Researcher: The target is an XRE family transcriptional regulator from Pseudomonadota: MAQSGLGLLLRKLREARDLSSRELGQLADIDHTYIYRLETGEKQSPSGDLLTRLLRVLKADQREIEMAQWLTANEANPDWVEYTLGTDMTAEMFEMGASMRHRGGARPDLETIETRVRKAFED

The starting antibody Fv, numbered sequentially along each chain, is: VH: QVQLVQSGAEVKKPGASVKVSCKGSGYTFTDYSIHWVRQAPGQRLEWIGEISSDKGFTYYNQKFKGRVTLTVDISASTAYMELSSLRSEDTAVYYCARREEYGDSDLGMDVWGQGTLVTVSS VL: DVVMTQSPLSLPVTPGEPASISCRSSQSLVYDADDTGLNWYLQKPGQSPQLLIYGASNRASGVPDRFSGSGSGTDFTLKISRVEAEDVGVYYCMQSLETPRTFGQGTKVEIK

This is the structural model for those sequences.
């Protein structure tokens, strides 16, 4: 399986805390092999309890929590996940951008997606 | 074909240490963690700890209060459990078992060693 | 630590009859919709434990289909549809959600 959007998000948050997957498992009281499967994309939809325990240890902010919750039920290109984390876009903007297509079916570049999403949220 | 073979029975005095070996064969040793489980006479199974066979990361059951050390020798496909400061209640059969770390799903501890009886008596 | 409680602790059976063993955990063992950290082991007299069921309901390789596991959350059941003489031994449930891994007390199945 290709790496999932949730898997990338969790790995980025874990690495930002300088934690190994085993250390995260110990702190969250979760078997580390399940964390490994989430990060590789073999598992994509953890229970709400498990996700909450992971995000609490990872000290995820509100945007990251909302992105993670959405990603348990929705696929997103990992590149878009990583791009969003480097911006001030909201989780709602992230969600809208996750499904955008270009004319001819090609996916637009990430900056074009951001521009379109921000324009859509102007009111 | 796939097997874990443990070292032989040991008789120890209180205060001594014991080191039990567990040699894997017939599979890719580094794809599995090695778990250690003991069973005192008439008692339930008790998990002691685990060690990853590729990097040597360990988790221990805190009940053993730092008396247990798990190690692995990858080149020999062998895991070791050392238990120090032995007490009479440490008399038990000690098992090793493998568990896949990197597979698609958790298949449990699917292969167990034959067990090693450790007897602690004065 | 997650406490695992089995019942009954002793289960005498007549060959050919069904058997049912209950296991309860002190907290949920659910990873996701498809994965539950609950395994069943059989320890036959004088032998090492052997895996019967993983993920609450999946038979391990080589395990006869008379064995079945069910349950989710905190309540689990192992069933043997028709007990055979080779099924005697002590059955253990184990949680694999968190460390330390913990086992139930065991259920001794023996022929009347």
């Amino acid at each position: 399986m290709a790496q999932s959007g949730l898997g990338l998000l969790l790995r980025k948050l874990r690495e930002a805390r300088d934690l190994s997957s085993r250390e995260l498992g110990q702190l969250a009281d979760i078997d580390h092999t399940y964390i490994y499967r989430l990060e590789t994309g073999e598992k994509q939809s953890p229970s709400g309890d498990l996700l909450t325990r992971l995000l609490r240890v990872l000290k995820a902010d509100q945007r990251e929590i909302e992105m993670a919750q959405w990603l348990t039920a929705n696929e997103a290109n990992p590149d878009w996940v990583e791009y969003t984390l480097g911006t001030d876009m909201t989780a709602e903007m992230f969600e809208m951008g996750a499904s955008m297509r270009h004319r001819g079916g090609a996916r637009p570049d990430l900056e074009t997606i951001e521009t379109r999403v921000r324009k859509a949220f102007e009111d | 074909q796939v097997q874990l073979v443990q070292s032989g029975a040991e008789v120890k005095k209180p205060g001594a240490s014991v080191k039990v070996s567990c040699k894997g064969s017939g599979y890719t040793f580094t794809d599995y963690s090695i778990h250690w489980v003991r069973q005192a006479p008439g008692q339930r199974l008790e998990w002691i700890g685990e060690i990853s066979s590729d990097k040597g990361f360990t988790y221990y059951n805190q009940k053993f209060k730092g008396r247990v050390t798990l190690t692995v020798d990858i080149s020999a496909s062998t895991a070791y459990m050392e238990l120090s400061s032995l007490r009479s209640e440490d008399t038990a059969v000690y098992y090793c078992a493998r568990r896949e770390e990197y597979g698609d799903s958790d298949l449990g501890m699917d292969v167990w060693g034959q067990g090693t009886l450790v007897t602690v008596s004065s | 630590d997650v406490v695992m409680t089995q019942s009954p602790l002793s289960l005498p059976v007549t060959p050919g009859e069904p058997a049912s063993i209950s296991c309860r955990s002190s907290q949920s063992l659910v990873y996701d919709a498809d994965d539950t950290g609950l395994n069943w082991y059989l320890q036959k007299p004088g032998q090492s434990p052997q895996l019967l069921i993983y993920g609450a309901s999946n038979r391990a390789s080589g395990v006869p289909d008379r064995f079945s596991g069910s349950g989710s959350g905190t309540d689990f059941t192992l069933k043997i549809s028709r007990v055979e003489a080779e099924d005697v031994g002590v059955y253990y449930c184990m949680q694999s959600l968190e460390t330390p891994r913990t086992f139930g007390q065991g259920t001794k199945v023996e022929i009347k």

Modeller: All structures and binding effects here are computed, and would need confirming by experiment.

Researcher: Is binding impaired by H:Arg99→Tyr, in CDR-H3? H: and L: mark the antibody's heavy and light chains; unprefixed residues are the target's.

Modeller: Yes, predicted binding is impaired. The arginine forms a salt bridge with Asp31 and a hydrogen bond to Thr33. Tyrosine cannot supply that positive charge, a likely cause, though the variant has no reliable pose to inspect.

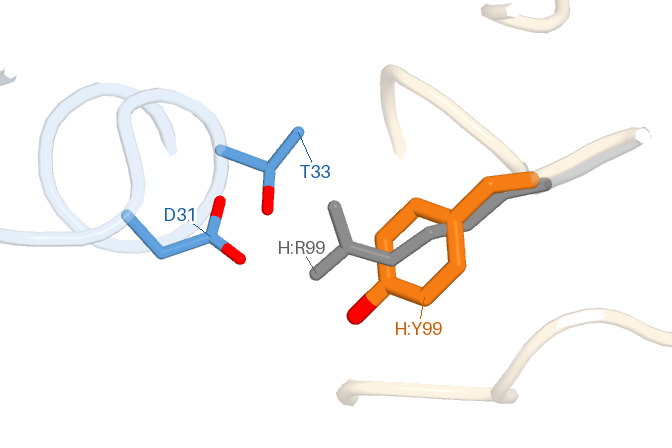
H:Arg99→Tyr with Asp31 and Thr33, showing the old side chain in gray, the new in orange and target residues in blue. Each close-up shows one of several predicted models, with close polar atoms joined by dashes; some don't hold up in repeat predictions, and the text doesn't count them.

Researcher: Is binding preserved, improved or reduced following H:Ser52→Thr?

Modeller: Reduced, by prediction. This CDR-H2 serine only grazes Arg22. Threonine's extra methyl might crowd the site, but its placement is uncertain, so the contacts don't settle the cause.

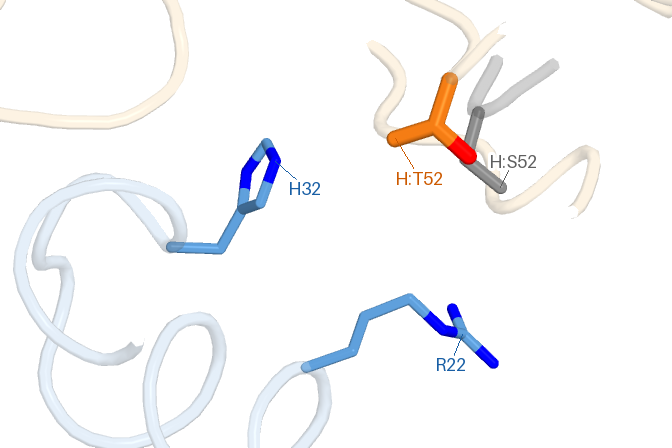
H:Ser52→Thr beside Arg22 and His32.

Researcher: Does H:Glu101→Thr disrupt association with the target?

Modeller: Yes, modelled association weakens. The CDR-H3 glutamate pairs with Arg22 and rests against Thr33. No dependable pose emerges for threonine, which is shorter and neutral, so I suspect the salt bridge is missed.

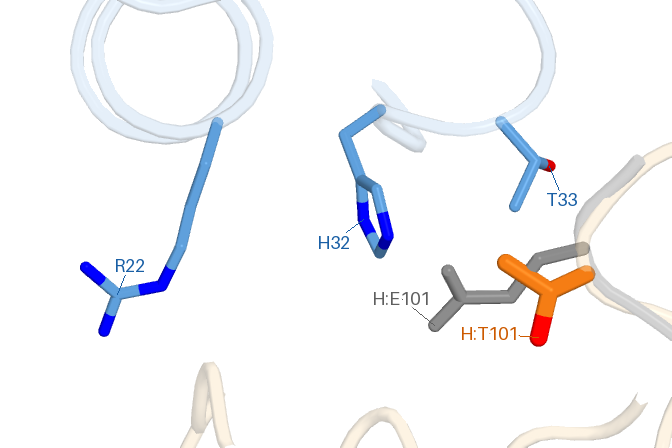
H:Glu101→Thr with Arg22, His32 and Thr33.

Researcher: Is the H:Glu101→Tyr variant worth pursuing?

Modeller: No, it is predicted to bind worse, again without a trustworthy pose. Small and large neutral replacements both lose ground, suggesting that negative charge matters opposite Arg22.

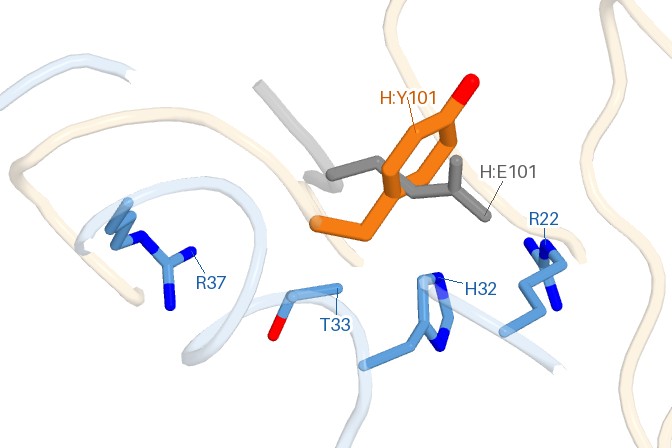
H:Glu101→Tyr laid onto the earlier pose, with Arg22, His32, Thr33 and Arg37.

Researcher: Is binding impaired by H:Tyr102→Gly?

Modeller: Yes, computed binding falls. The ring lies against Tyr36; glycine removes it and may also loosen CDR-H3, although the resulting complex is too uncertain to tell. The starting design remains the reference, our best so far.

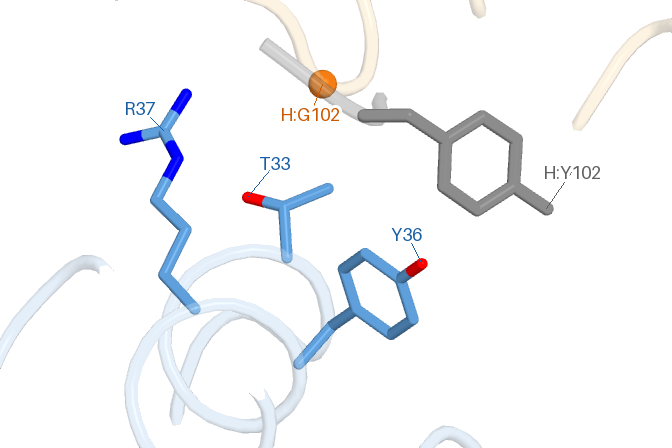
H:Tyr102→Gly with Thr33, Tyr36 and Arg37.

Researcher: Does H:Gly103→Pro preserve, improve or reduce binding?

Modeller: It improves predicted binding and enters the reference. Glycine's backbone hydrogen bond to Arg37 gives way to proline packing against Thr33. Elsewhere, the H:Glu101 backbone gains a hydrogen bond to His32, and L:Asp35 a salt bridge with Arg37. Proline's constrained ring plausibly holds the loop in a suitable shape.

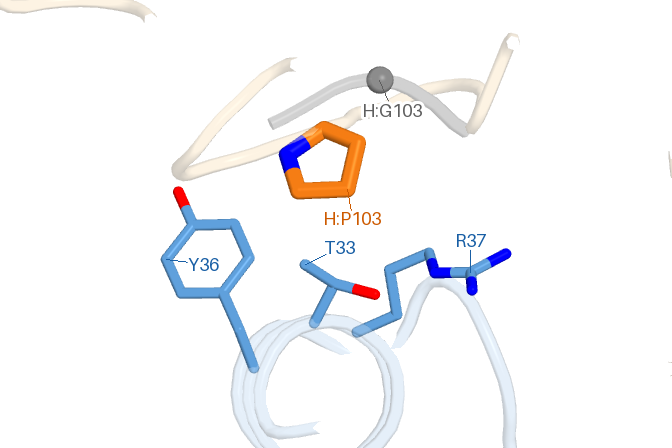
H:Gly103→Pro with Thr33, Tyr36 and Arg37.

Researcher: Does L:Tyr31→Phe, in CDR-L1, disrupt association?

Modeller: No, predicted association is greatly promoted, and this swap is carried forward too. Phenylalanine keeps the packing against Asp31, Tyr34 and Leu50 and the backbone-to-backbone hydrogen bond with Ser47, while adding contact with Ile30. Dropping the hydroxyl probably suits this largely hydrophobic patch. The gain comes despite H:Asp106 now sitting near the similarly charged Asp31.

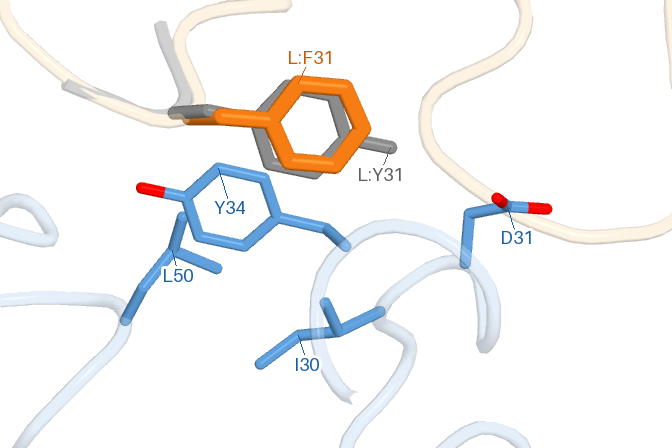
L:Tyr31→Phe among Ile30, Asp31, Tyr34 and Leu50.

Researcher: Suppose L:Glu98→Arg is introduced in CDR-L3. What happens to binding?

Modeller: Predicted binding decreases sharply. The glutamate lies against Asp29 despite their like charges, and arginine turns that into a salt bridge. H:Ser52 also gains packing against Arg22, and the L:Thr99 backbone a hydrogen bond to Asp29. However, the new positive charge sits near Arg53, and that repulsion may outweigh the additions.

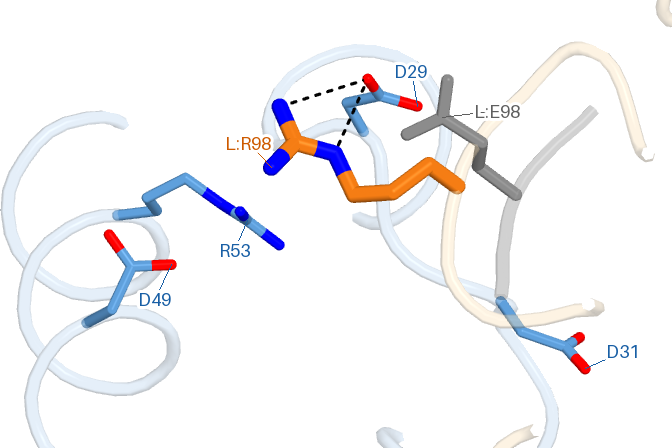
L:Glu98→Arg with Asp29, Asp31, Asp49 and Arg53.

Researcher: Is L:Asp32→Met worth pursuing for binding?

Modeller: No, it is expected to bind far worse. The aspartate hydrogen-bonds to Tyr34 and nestles against it and Pro46. Methionine keeps Pro46 but trades Tyr34 for Leu38 and Ser45. The pose shifts, and L:Phe31 loses Ile30. A short polar side chain seems to help position CDR-L1.

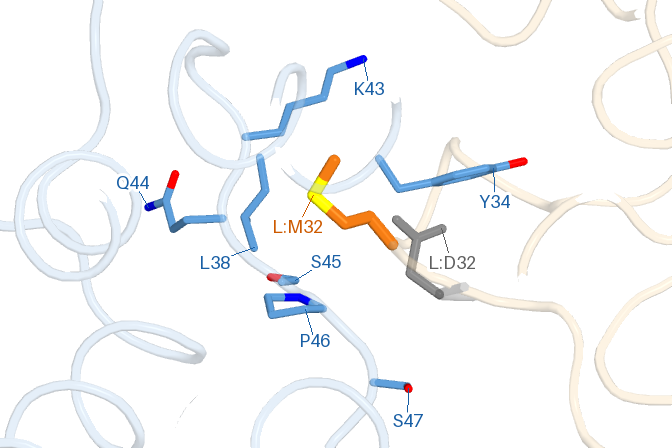
L:Asp32→Met with target residues including Tyr34, Leu38, Ser45 and Pro46.

Researcher: Is binding impaired by L:Pro100→Arg?

Modeller: Not at all; predicted binding is enhanced, making this the reference. Neither residue holds a lasting contact with the target. H:Phe57 gains packing against Glu23, and H:Asp104 is no longer near the like-charged Glu42, while L:Phe31 loses Ile30. The effect may be indirect, through CDR-L3's shape; the contacts don't clearly explain it.

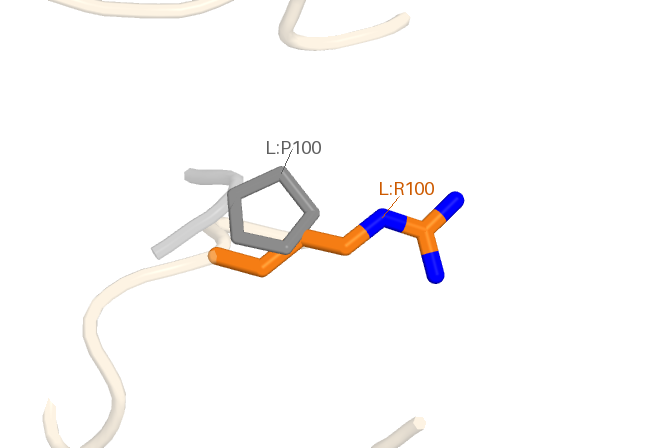
L:Pro100→Arg, with no target residue close enough to draw.

Researcher: Is binding preserved, improved or reduced following L:Phe31→Ile?

Modeller: Greatly reduced, in the prediction. Isoleucine retains the Tyr34, Leu50 and Ser47 contacts and adds a backbone hydrogen bond to Tyr34, but loses Asp31. L:Asp32 gains contacts with Ser45, yet both it and L:Asp35 lose their salt bridges with Lys43. Hydrophobicity alone appears insufficient: a flat ring may fit better than a branched chain.

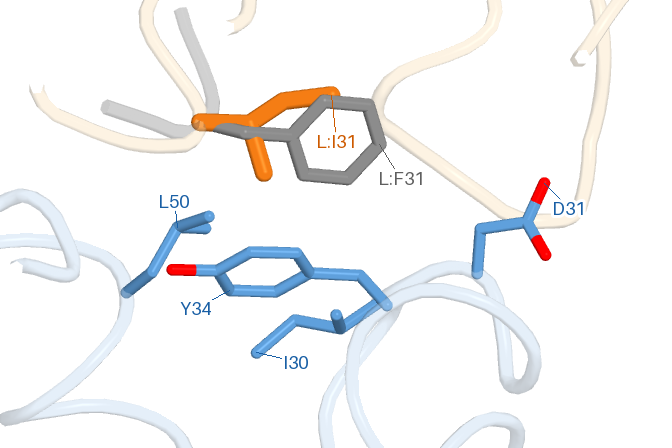
L:Phe31→Ile among Ile30, Asp31, Tyr34 and Leu50.

Researcher: Does H:Asp106→Thr disrupt association?

Modeller: Yes, computed association is weaker. Threonine removes the like charge near Asp31 and makes no persistent contact itself. H:Pro103 and H:Asp104 engage Arg37, and H:Ser105 meets Thr33. However, Thr33 loses its hydrogen bond with H:Arg99 and its packing with H:Pro103, and the salt bridge between H:Glu50 and Arg22 breaks. That rearrangement probably costs more than it returns.

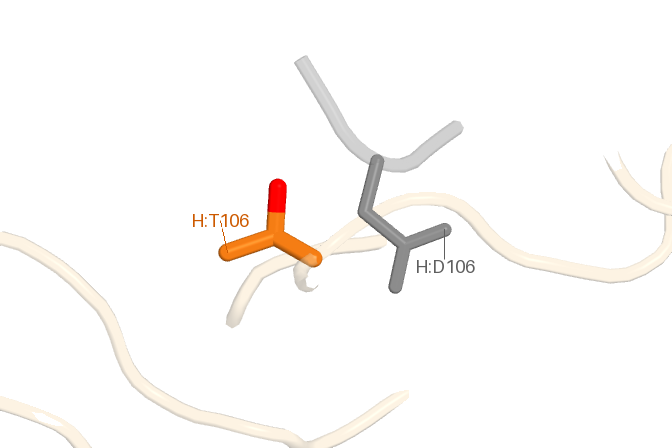
H:Asp106→Thr, with the old binder laid onto the new pose and no target residue near enough to draw.

Researcher: What happens to binding with H:Pro103→Ser?

Modeller: It is predicted to decrease. Serine recovers the backbone hydrogen bond to Arg37 seen with glycine, but gives up the packing against Thr33, and H:Asp104 again approaches the negative Glu42. Both more flexible residues trail proline, which fits a benefit from its rigidity and packing.

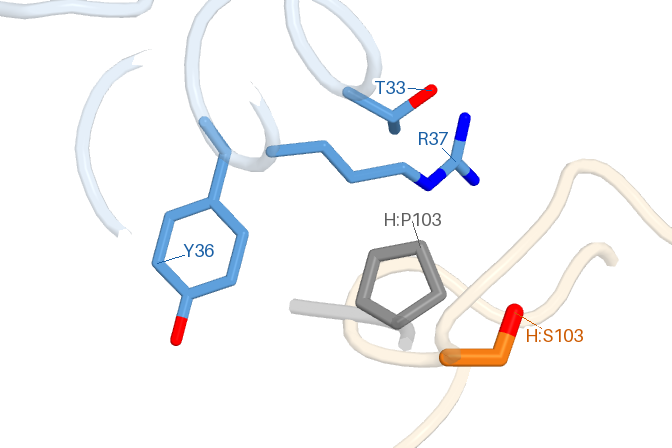
H:Pro103→Ser with Thr33, Tyr36 and Arg37.

Researcher: Is the H:Ser33→Ala variant worth pursuing?

Modeller: Not for binding; the prediction is about unchanged, so the reference keeps serine. Either residue at this CDR-H1 position merely brushes Arg22, suggesting the hydroxyl contributes little.

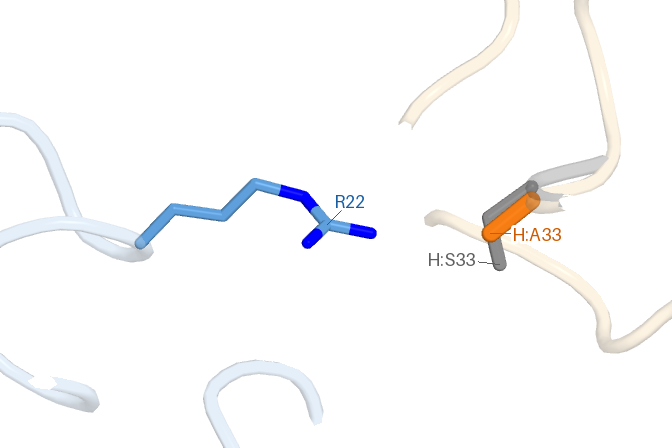
H:Ser33→Ala beside Arg22.

Researcher: Is binding impaired by L:Thr99→Arg?

Modeller: Yes, predicted binding is severely impaired. Threonine lightly skims Gly25, Gln26, Asp29, Ile30 and Asp31. Arginine presses against Asp31 without forming a salt bridge, while L:Phe31 loses Asp31 and H:Phe57 loses Glu23. Its bulk probably disturbs the fit, however inviting the nearby acids look.

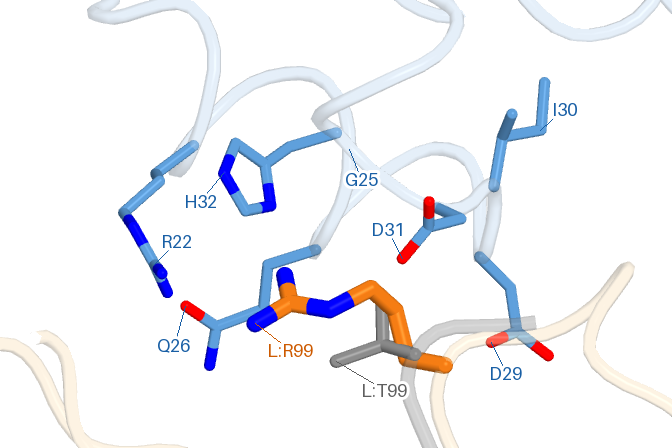
L:Thr99→Arg with target residues including Gly25, Gln26, Asp29, Ile30 and Asp31.

Researcher: Which design ranks best overall?

Modeller: The one combining H:Gly103→Pro, L:Tyr31→Phe and L:Pro100→Arg. It has a confidently modelled interface and is predicted to bind far better than the start: VH: QVQLVQSGAEVKKPGASVKVSCKGSGYTFTDYSIHWVRQAPGQRLEWIGEISSDKGFTYYNQKFKGRVTLTVDISASTAYMELSSLRSEDTAVYYCARREEYPDSDLGMDVWGQGTLVTVSS VL: DVVMTQSPLSLPVTPGEPASISCRSSQSLVFDADDTGLNWYLQKPGQSPQLLIYGASNRASGVPDRFSGSGSGTDFTLKISRVEAEDVGVYYCMQSLETRRTFGQGTKVEIK

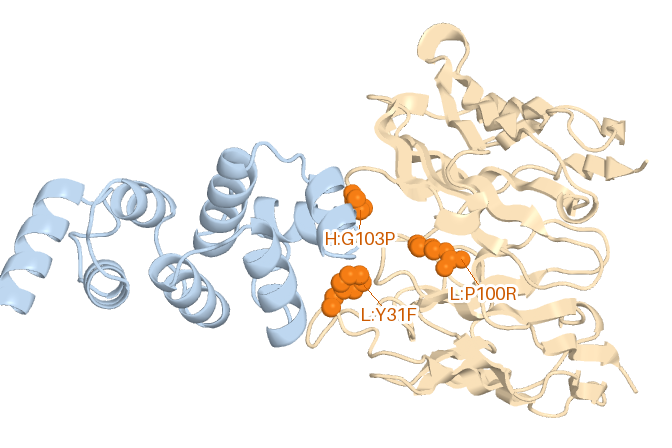
The whole final complex, with the target pale blue, the binder pale orange and side chains that differ from the start as orange spheres.

Researcher: What does this target want from a binder?

Modeller: The predictions favor matched charges: H:Glu50 and H:Glu101 facing Arg22, H:Arg99 and L:Arg101 facing Asp31, and L:Asp32 and L:Asp35 facing Lys43, with L:Asp32 also bonding to Tyr34. They favor aromatic packing too, from H:Tyr102 against Tyr36 and especially L:Phe31 against Asp31, Tyr34 and Leu50. H:Phe57 and H:Tyr59 cover Arg22, though no variant tests them. Rigid H:Pro103 suits Thr33, and L:Arg100 appears to help indirectly.

They disfavor neutral replacements for H:Arg99, H:Glu101 or L:Asp32, extra bulk at H:Ser52 or L:Thr99, and removing the ring from L:Phe31 or H:Tyr102. They also caution against assuming that nearby like charges need fixing: L:Glu98 and H:Asp106 look mismatched, yet each is predicted to serve better than the replacement tried.